# Fitting a helical minibinder to a DUF2141 protein

A binder that covers a mixed surface must bury its hydrocarbon while compensating any polar groups stripped of water. This site, on a DUF2141 domain-containing protein from Aureimonas, posed that problem: its strands carried aliphatic side chains alongside serines, and its loops mixed aromatic residues with charges of both signs.

Target sequence: MRLILASLLGTLGWAGAATAADLALTIAGARSTDGVVSICLWSDGQNFPDCGKSKTAERRTVAASALGKPIVFSGLKPGTFAISALHDENDNGKLDTNLIGIPKEGIAVSNDAMPKFSAPRFAETAFALTGDADQRITLVYR

The starting binder had 66 residues, with two helices joined by a loop.

Starting sequence: QSRKEIIEELLIDLVYARFYFNMKRPSPKQAAGLSKAAAAALEELYERVDRIFDEMREILMKELAQ

Here is the predicted structure of the unmutated complex.
């Protein structure tokens, strides 16, 4: 009689484990295969879009030549996420700079929610991850 | 090129420059090997640059509204 109750309690012990989800990211619109793409996966809006200030964002760097394959973030807890990315080309840096001398690089954010005259906002870039999912973001160059 | 177009181009350039700067900022993990003095100086540098970006945007937005 005592063994049956122990078995039922054992099965309830794992009920607190979160189901993990994988996110497959496709980055489109690269104008070249030069350099790298720096990616920030945000799990909250604190300091968005400043990846260097984030204590929780996951950073990934991939070669721009490798964008033909999806970039996979494994074992994520379901929740609200955002993505920001920078294509750092580094090939012709002395020719293609903005008016303040910074290289004109490609930028992408989730939901393609890059404003014209302001920084992107977390609320507009955010998406829900409830299970394994695909996301596509598109690089825009200036 | 009109005055409005020049101001809008500067605003767009400012947005992209700030995004680039913020993506290249070292994370706390990347900065962990620095001395206390170097880490404090680096944090102050990035705070000053953020203030400059805010001020430049404010000026350009006021010019655009005129």
């Amino acid at each position: 009689m005592r063994l049956i109750l122990a078995s039922l309690l054992g099965t309830l012990g794992w009920a607190g484990a979160a189901t993990a989800a994988d996110l497959a990211l496709t980055i489109a619109g690269a104008r070249s295969t030069d350099g790298v793409v720096s990616i920030c996966l945000w799990s909250d809006g604190q300091n968005f879009p400043d990846c260097g200030k984030s204590k929780t964002a996951e950073r990934r760097t991939v070669a721009a030549s490798a964008l033909g394959k999806p970039i996979v973030f494994s074992g994520l807890k379901p929740g609200t996420f955002a993505i920001s990315a920078l294509h750092d080309e580094n090939d012709n840096g002395k020719l293609d700079t903005n008016l303040i001398g910074i290289p004109k690089e490609g930028i992408a954010v989730s939901n393609d929610a890059m404003p014209k005259f302001s920084a992107p906002r977390f609320a507009e870039t955010a998406f829900a991850l409830t299970g394994d999912a695909d996301q596509r973001i598109t690089l825009v160059y200036r | 090129q009109s005055r409005k177009e020049i101001i809008e181009e500067l605003l767009i350039d400012l947005v992209y420059a700030r995004f680039y700067f913020n993506m290249k900022r070292p994370s706390p993990k990347q900065a962990a090997g620095l001395s206390k003095a170097a880490a404090a100086a680096l944090e102050e540098l990035y705070e000053r640059v953020d203030r400059i970006f805010d001020e430049m945007r404010e000026i350009l937005m006021k010019e655009l509204a005129q």

All structures described here, like all gains, losses and neutral effects, were computational estimates rather than measurements. Each mutant was made from, and compared with, the best design so far, called the reference. Mutations always refer to the binder.

## 1. Arg57His

Arg57, in the second helix, hydrogen-bonded to the backbone of target Phe117. Think of Arg57His as a predicted upgrade to binding; it became the reference.

Histidine kept that bond. Elsewhere, binder Asp13 gained a salt bridge to target Arg142 and binder Met23 met target Ala85, while binder Leu10 left target Leu99. The shorter side chain may have let the helices settle differently.

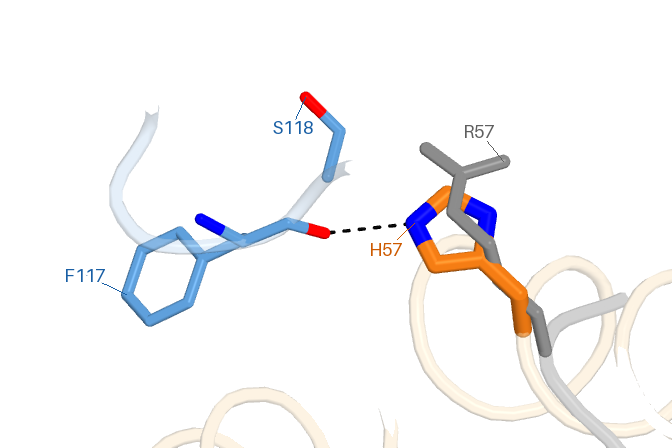
Arg57His beside target Phe117 and Ser118, with the old side chain gray, the new one orange and target residues blue. Throughout, dashed lines are the polar contacts of just the one model drawn; the text follows the consensus of the predictions, so the two can differ.

## 2. Phe19Val

Phe19, in the first helix, lay against target Ser84, Ala85, Leu86, Ile107, Val109 and Pro120. Carrying Phe19Val, the binder formed a weaker predicted interaction than the reference, and phenylalanine stayed.

Valine reached only Ile107 of that group, and binder Val15 lost target Phe117. The small branched side chain probably left this largely nonpolar pocket underfilled.

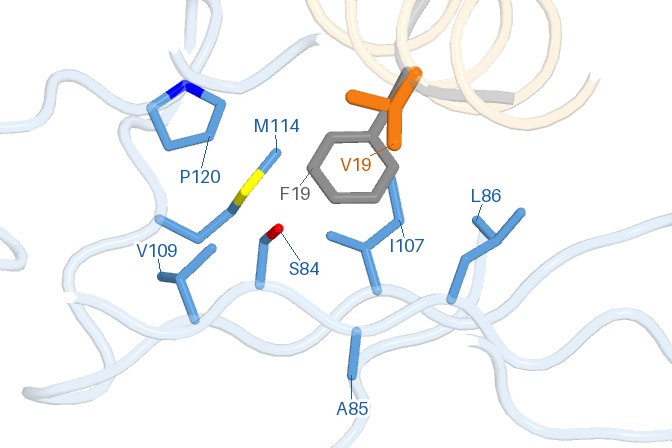
Phe19Val among target Ser84, Ala85, Leu86, Ile107, Val109 and Pro120.

## 3. Ala17Ile

Ala17, in the first helix, touched target Ile102. In silico, the Ala17Ile mutant's affinity was on par with the reference, and it was set aside.

Isoleucine found no lasting partner, so its added hydrocarbon apparently went unused. Binder Asn22 gained hydrogen bonds to target Asp50 and Gly52, perhaps offset by the loss of binder Arg25's salt bridge to the same aspartate.

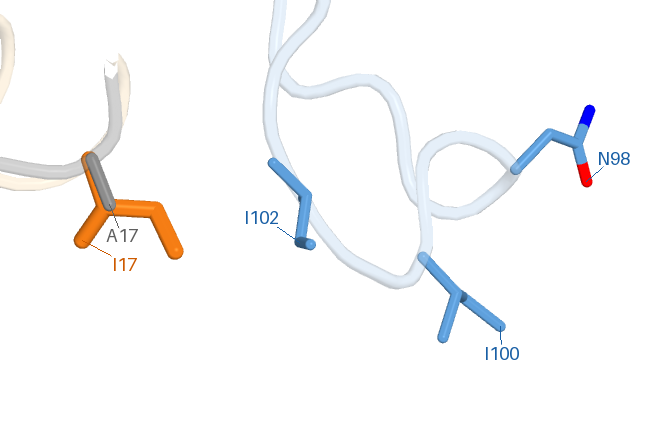
Ala17Ile near target Asn98, Ile100 and Ile102.

## 4. Ser27Gln

Ser27, in the binder's loop, rested against target Arg59. Ser27Gln amounted to a neutral mutation for predicted binding and was not kept.

Glutamine touched the same arginine, and its longer reach brought no new hydrogen bond.

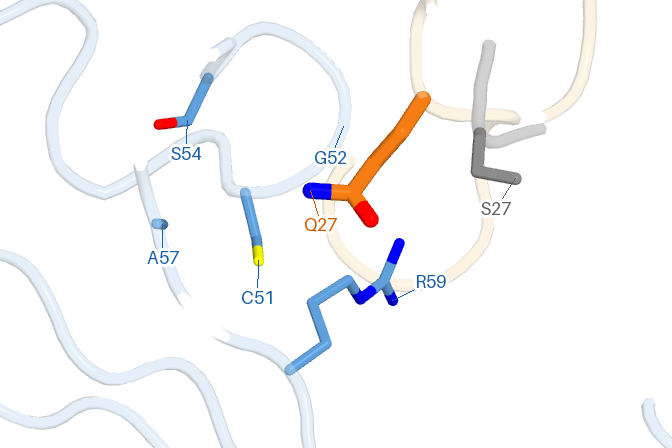
Ser27Gln near target Cys51, Gly52 and Arg59.

## 5. Phe19Ile

Phe19Ile put an aliphatic side chain in place of the ring that lay against target Leu86, Ile107 and their neighbours. With it, the modelled interaction was weaker than that of the reference, which stood.

The mutant could not be placed reliably on the target, leaving its contacts unknown. As with valine, hydrophobicity alone seemed insufficient without the ring's size and flat shape.

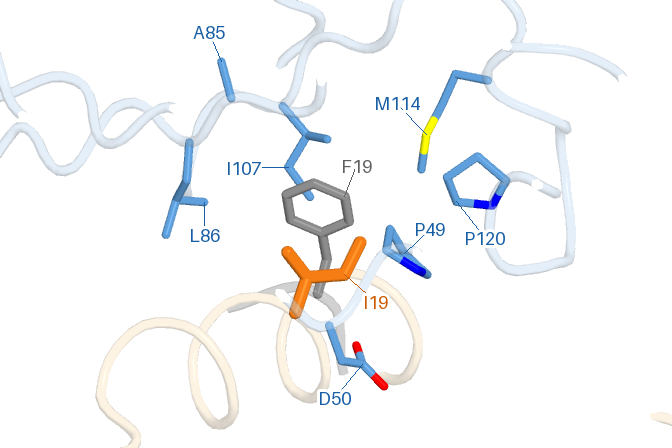
Phe19Ile with target Ala85, Leu86, Ile107, Met114 and Pro120.

## 6. Glu8Trp

Glu8, early in the first helix, leaned on target Phe117. The Glu8Trp mutant's computed affinity declined sharply relative to the reference, and it was discarded.

No dependable binding geometry emerged, so contacts could not explain the loss. Two aromatic rings can pair well, but here the indole may have been too bulky, or the lost charge may have mattered.

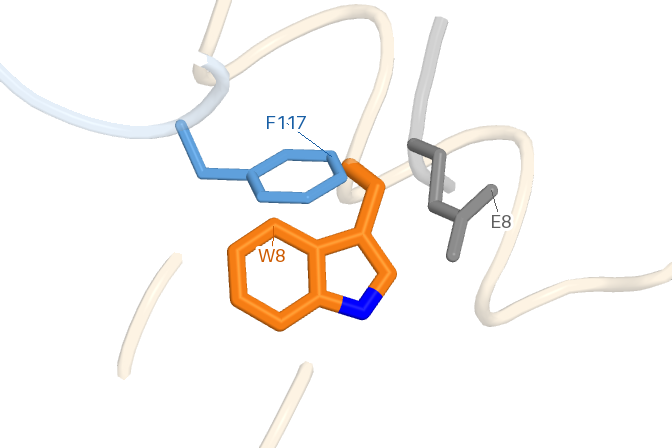
Glu8Trp beside target Phe117.

## 7. Asn22Gln

Asn22, late in the first helix, contacted target Asp50. Think of Asn22Gln as an upgrade to modelled binding; it was carried forward.

Gln22 retained that contact and made a hydrogen bond between its backbone and that of target Gly52, while binder Met23 reached target Cys40 and Cys51. The extra methylene may have eased the local fit, although similar contacts had accompanied Ala17Ile without net benefit.

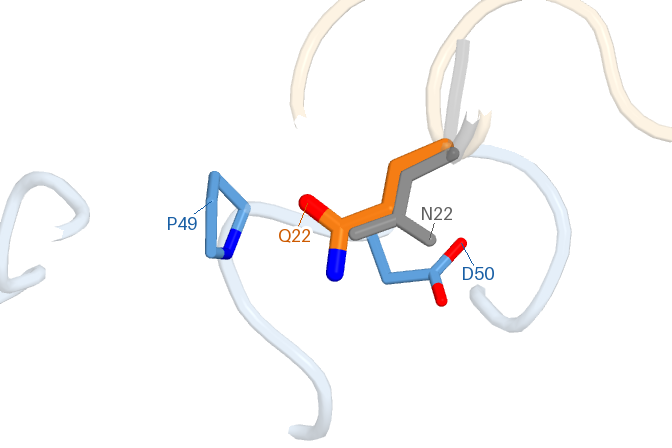
Asn22Gln beside target Pro49 and Asp50.

## 8. Leu11Lys, Asp13Ser and Phe19Glu

In the reference's first helix, Leu11 touched target Phe117, Asp13 now had no steady partner, and Phe19 occupied its pocket. Carrying Leu11Lys, Asp13Ser and Phe19Glu, the binder formed a far weaker predicted interaction, and none was kept.

Its position on the target was uncertain. Burying a carboxylate among nonpolar residues is costly, which made Phe19Glu a plausible cause, but the three effects could not be separated.

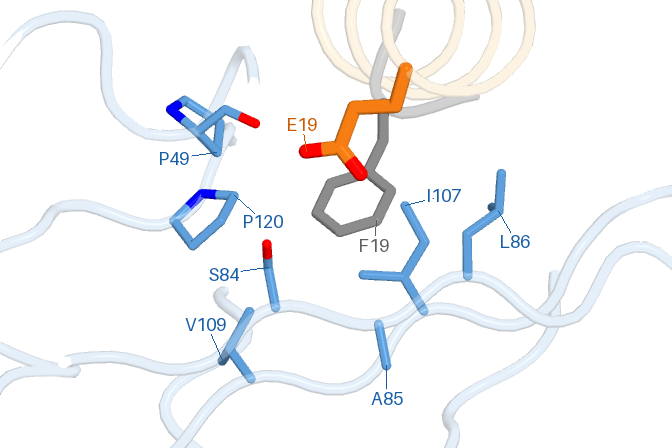
Phe19Glu among target Ser84, Leu86, Ile107, Val109 and Pro120.

## 9. Val15Ala, Phe19Gly and Tyr46Lys

Binder Val15 touched target Phe117 and Ser118, one turn from Phe19 in its pocket, while Tyr46 in the second helix had no regular target contact. In silico, affinity with Val15Ala, Phe19Gly and Tyr46Lys fell far below that of the reference, which was retained.

The model gave no trustworthy arrangement of the complex. Lost nonpolar surface and glycine's tendency to loosen helices could both have contributed, and an effect of Tyr46Lys could not be excluded.

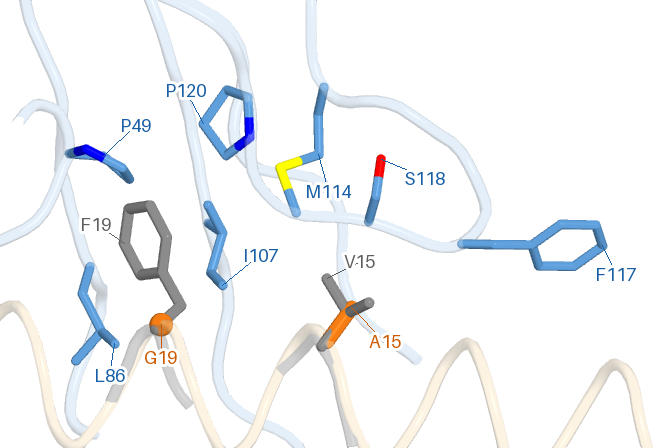
Phe19Gly and Val15Ala with target Leu86, Ile107, Phe117 and Ser118.

## 10. Pro26Gly

Pro26, in the binder's loop, only grazed target Gly52 and Arg59. Pro26Gly could be regarded as neutral for predicted binding, and it was not adopted.

Glycine just brushed the arginine. Proline's rigidity apparently mattered little at this edge of the interface.

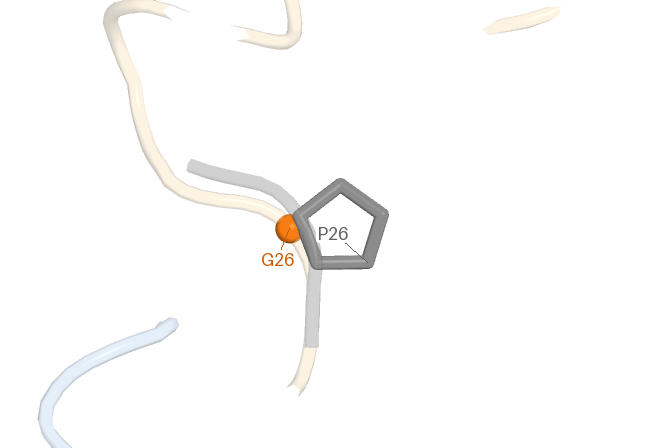
Pro26Gly, with no target residue near enough to be drawn.

## 11. Ile12Val

Ile12, in the first helix, lay against target Lys116, Phe117 and Arg142. With Ile12Val, the modelled interaction matched that of the reference, and isoleucine remained.

Valine lost the lysine but held the other two partners, while binder Phe19 regained a contact with target Pro120. The missing methyl group seemed dispensable.

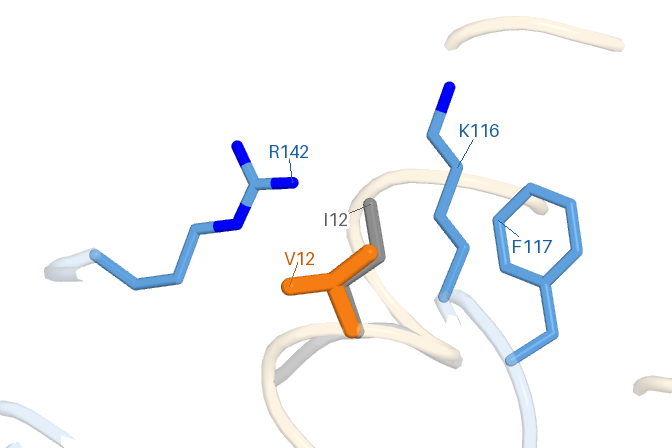
Ile12Val beside target Lys116, Phe117 and Arg142.

## 12. Tyr20Ala

Tyr20, in the first helix, contacted target Leu86 and Glu105. The Tyr20Ala mutant's computed affinity improved over the reference, which it replaced.

Alanine still touched the leucine. Binder Lys24 gained a salt bridge to target Glu105, and binder Phe19 added target Met114 and Pro120, although binder Gln22 lost its backbone bond to target Gly52. The tyrosine had perhaps obstructed better interactions by its neighbours.

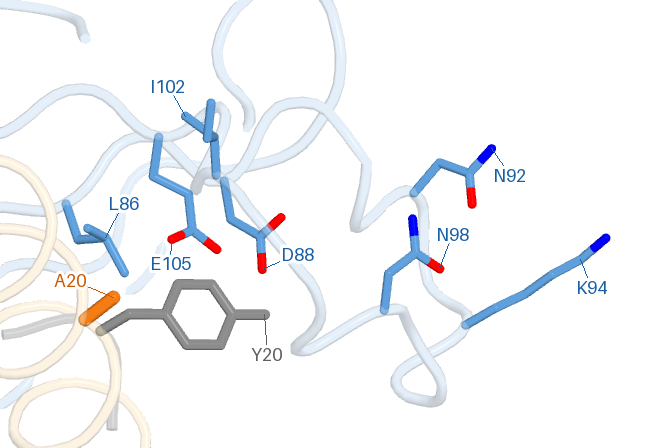
Tyr20Ala near target Leu86, Asp88, Ile102 and Glu105.

## 13. Met23Gln, Gln30Glu and Leu45Lys

Met23, in the first helix, nestled among target Ser38, Cys40, Cys51, Ser84, Ala85 and Leu86. Its backbone and the loop's Gln30 both hydrogen-bonded to target Arg59, whereas Leu45 in the second helix had no stable target contact. Think of Met23Gln, Gln30Glu and Leu45Lys together as a predicted upgrade; all three entered the reference.

Gln23 gave up the cysteine contacts but hydrogen-bonded to the side chains and backbones of both target serines. Glu30 formed a salt bridge with target Arg59, and Lys45 found no partner on the target. An amide plausibly satisfied polar groups that methionine had merely covered, though no mutation was tested alone.

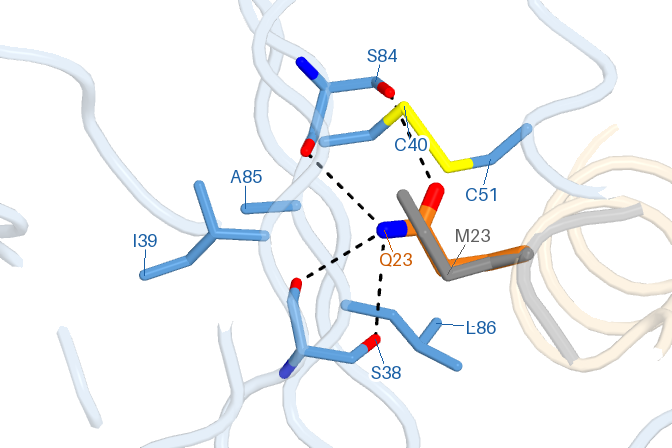
Met23Gln among target Ser38, Cys40, Cys51, Ser84 and Leu86.

## 14. Pro26Gly

In the new reference, binder Pro26 skimmed target Gly52, Arg59 and Leu95. Carrying Pro26Gly, the binder was predicted to hold the target about as well as before, so proline stayed.

The glycine backbone hydrogen-bonded to target Arg59, and binder Lys29 gained a salt bridge and a hydrogen bond with target Asp91. Binder Glu30 lost its salt bridge, suggesting an exchange of polar contacts of similar worth.

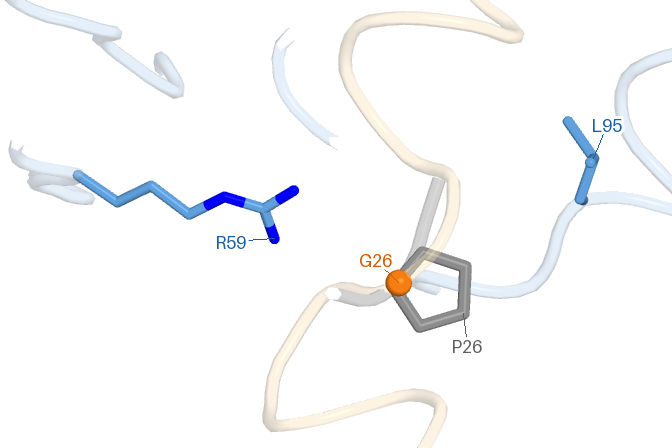
Pro26Gly near target Arg59 and Leu95.

## 15. Ile52Glu

Ile52, in the second helix, made no persistent contact with the target. In silico, the Ile52Glu mutant's affinity was level with the reference, and it was not retained.

Glutamate was likewise unengaged, which probably explained why the charge was tolerated. A new contact between binder Gln22 and target Pro49 brought no evident benefit.

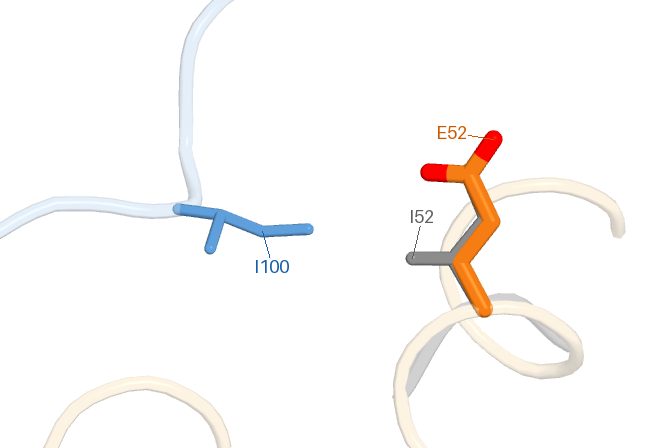
Ile52Glu near target Ile100.

## 16. Phe21Ala, Pro26Gly and Glu47Asp

Phe21 and Glu47, one in each helix, lacked steady target partners, while Pro26 lightly touched target Gly52, Arg59 and Leu95. Phe21Ala, Pro26Gly and Glu47Asp were together neutral for predicted binding, leaving the reference unchanged.

Ala21, Gly26 and Asp47 made only glancing contacts with target Leu95, Arg59 and Lys53, respectively. Binder Glu30 again lost its salt bridge without net cost, suggesting that this pairing was not essential.

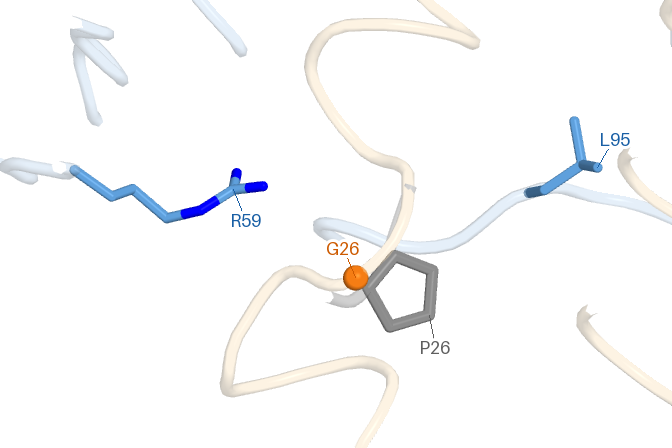
Pro26Gly with target Arg59 and Leu95.

## What the target favored

The best design was mutant 13, which carried Tyr20Ala, Asn22Gln, Met23Gln, Gln30Glu, Leu45Lys and Arg57His. Its predicted binding was far better than that of the start.

Final sequence: QSRKEIIEELLIDLVYARFAFQQKRPSPKEAAGLSKAAAAALEEKYERVDRIFDEMHEILMKELAQ

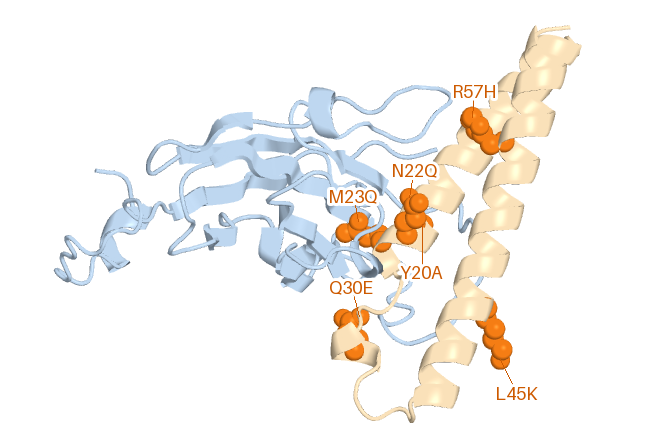
The final complex, with the target pale blue, the binder pale orange and side chains that differ from the start as orange spheres.

The predictions favored an interface carried mainly by the first helix, with phenylalanine at position 19 filling the pocket around target Ile107 and Val109. Beside it, they preferred a small residue at 20, apparently letting binder Lys24 pair with target Glu105 as well as Asp88, and glutamine at 22. Glutamine at 23, bonded to target Ser38 and Ser84, was favored as part of a triple mutation.

Around target Phe117, the preferred design placed aliphatic side chains at 11, 12 and 15 and a hydrogen-bonding histidine at 57, while acids at 9 and 13 paired with target Arg142. The mutations tried at 17, 26, 27 and 52 made little difference. The predictions argued against tryptophan at 8, branched aliphatic residues at 19, and combinations that charged or trimmed the first helix's nonpolar face.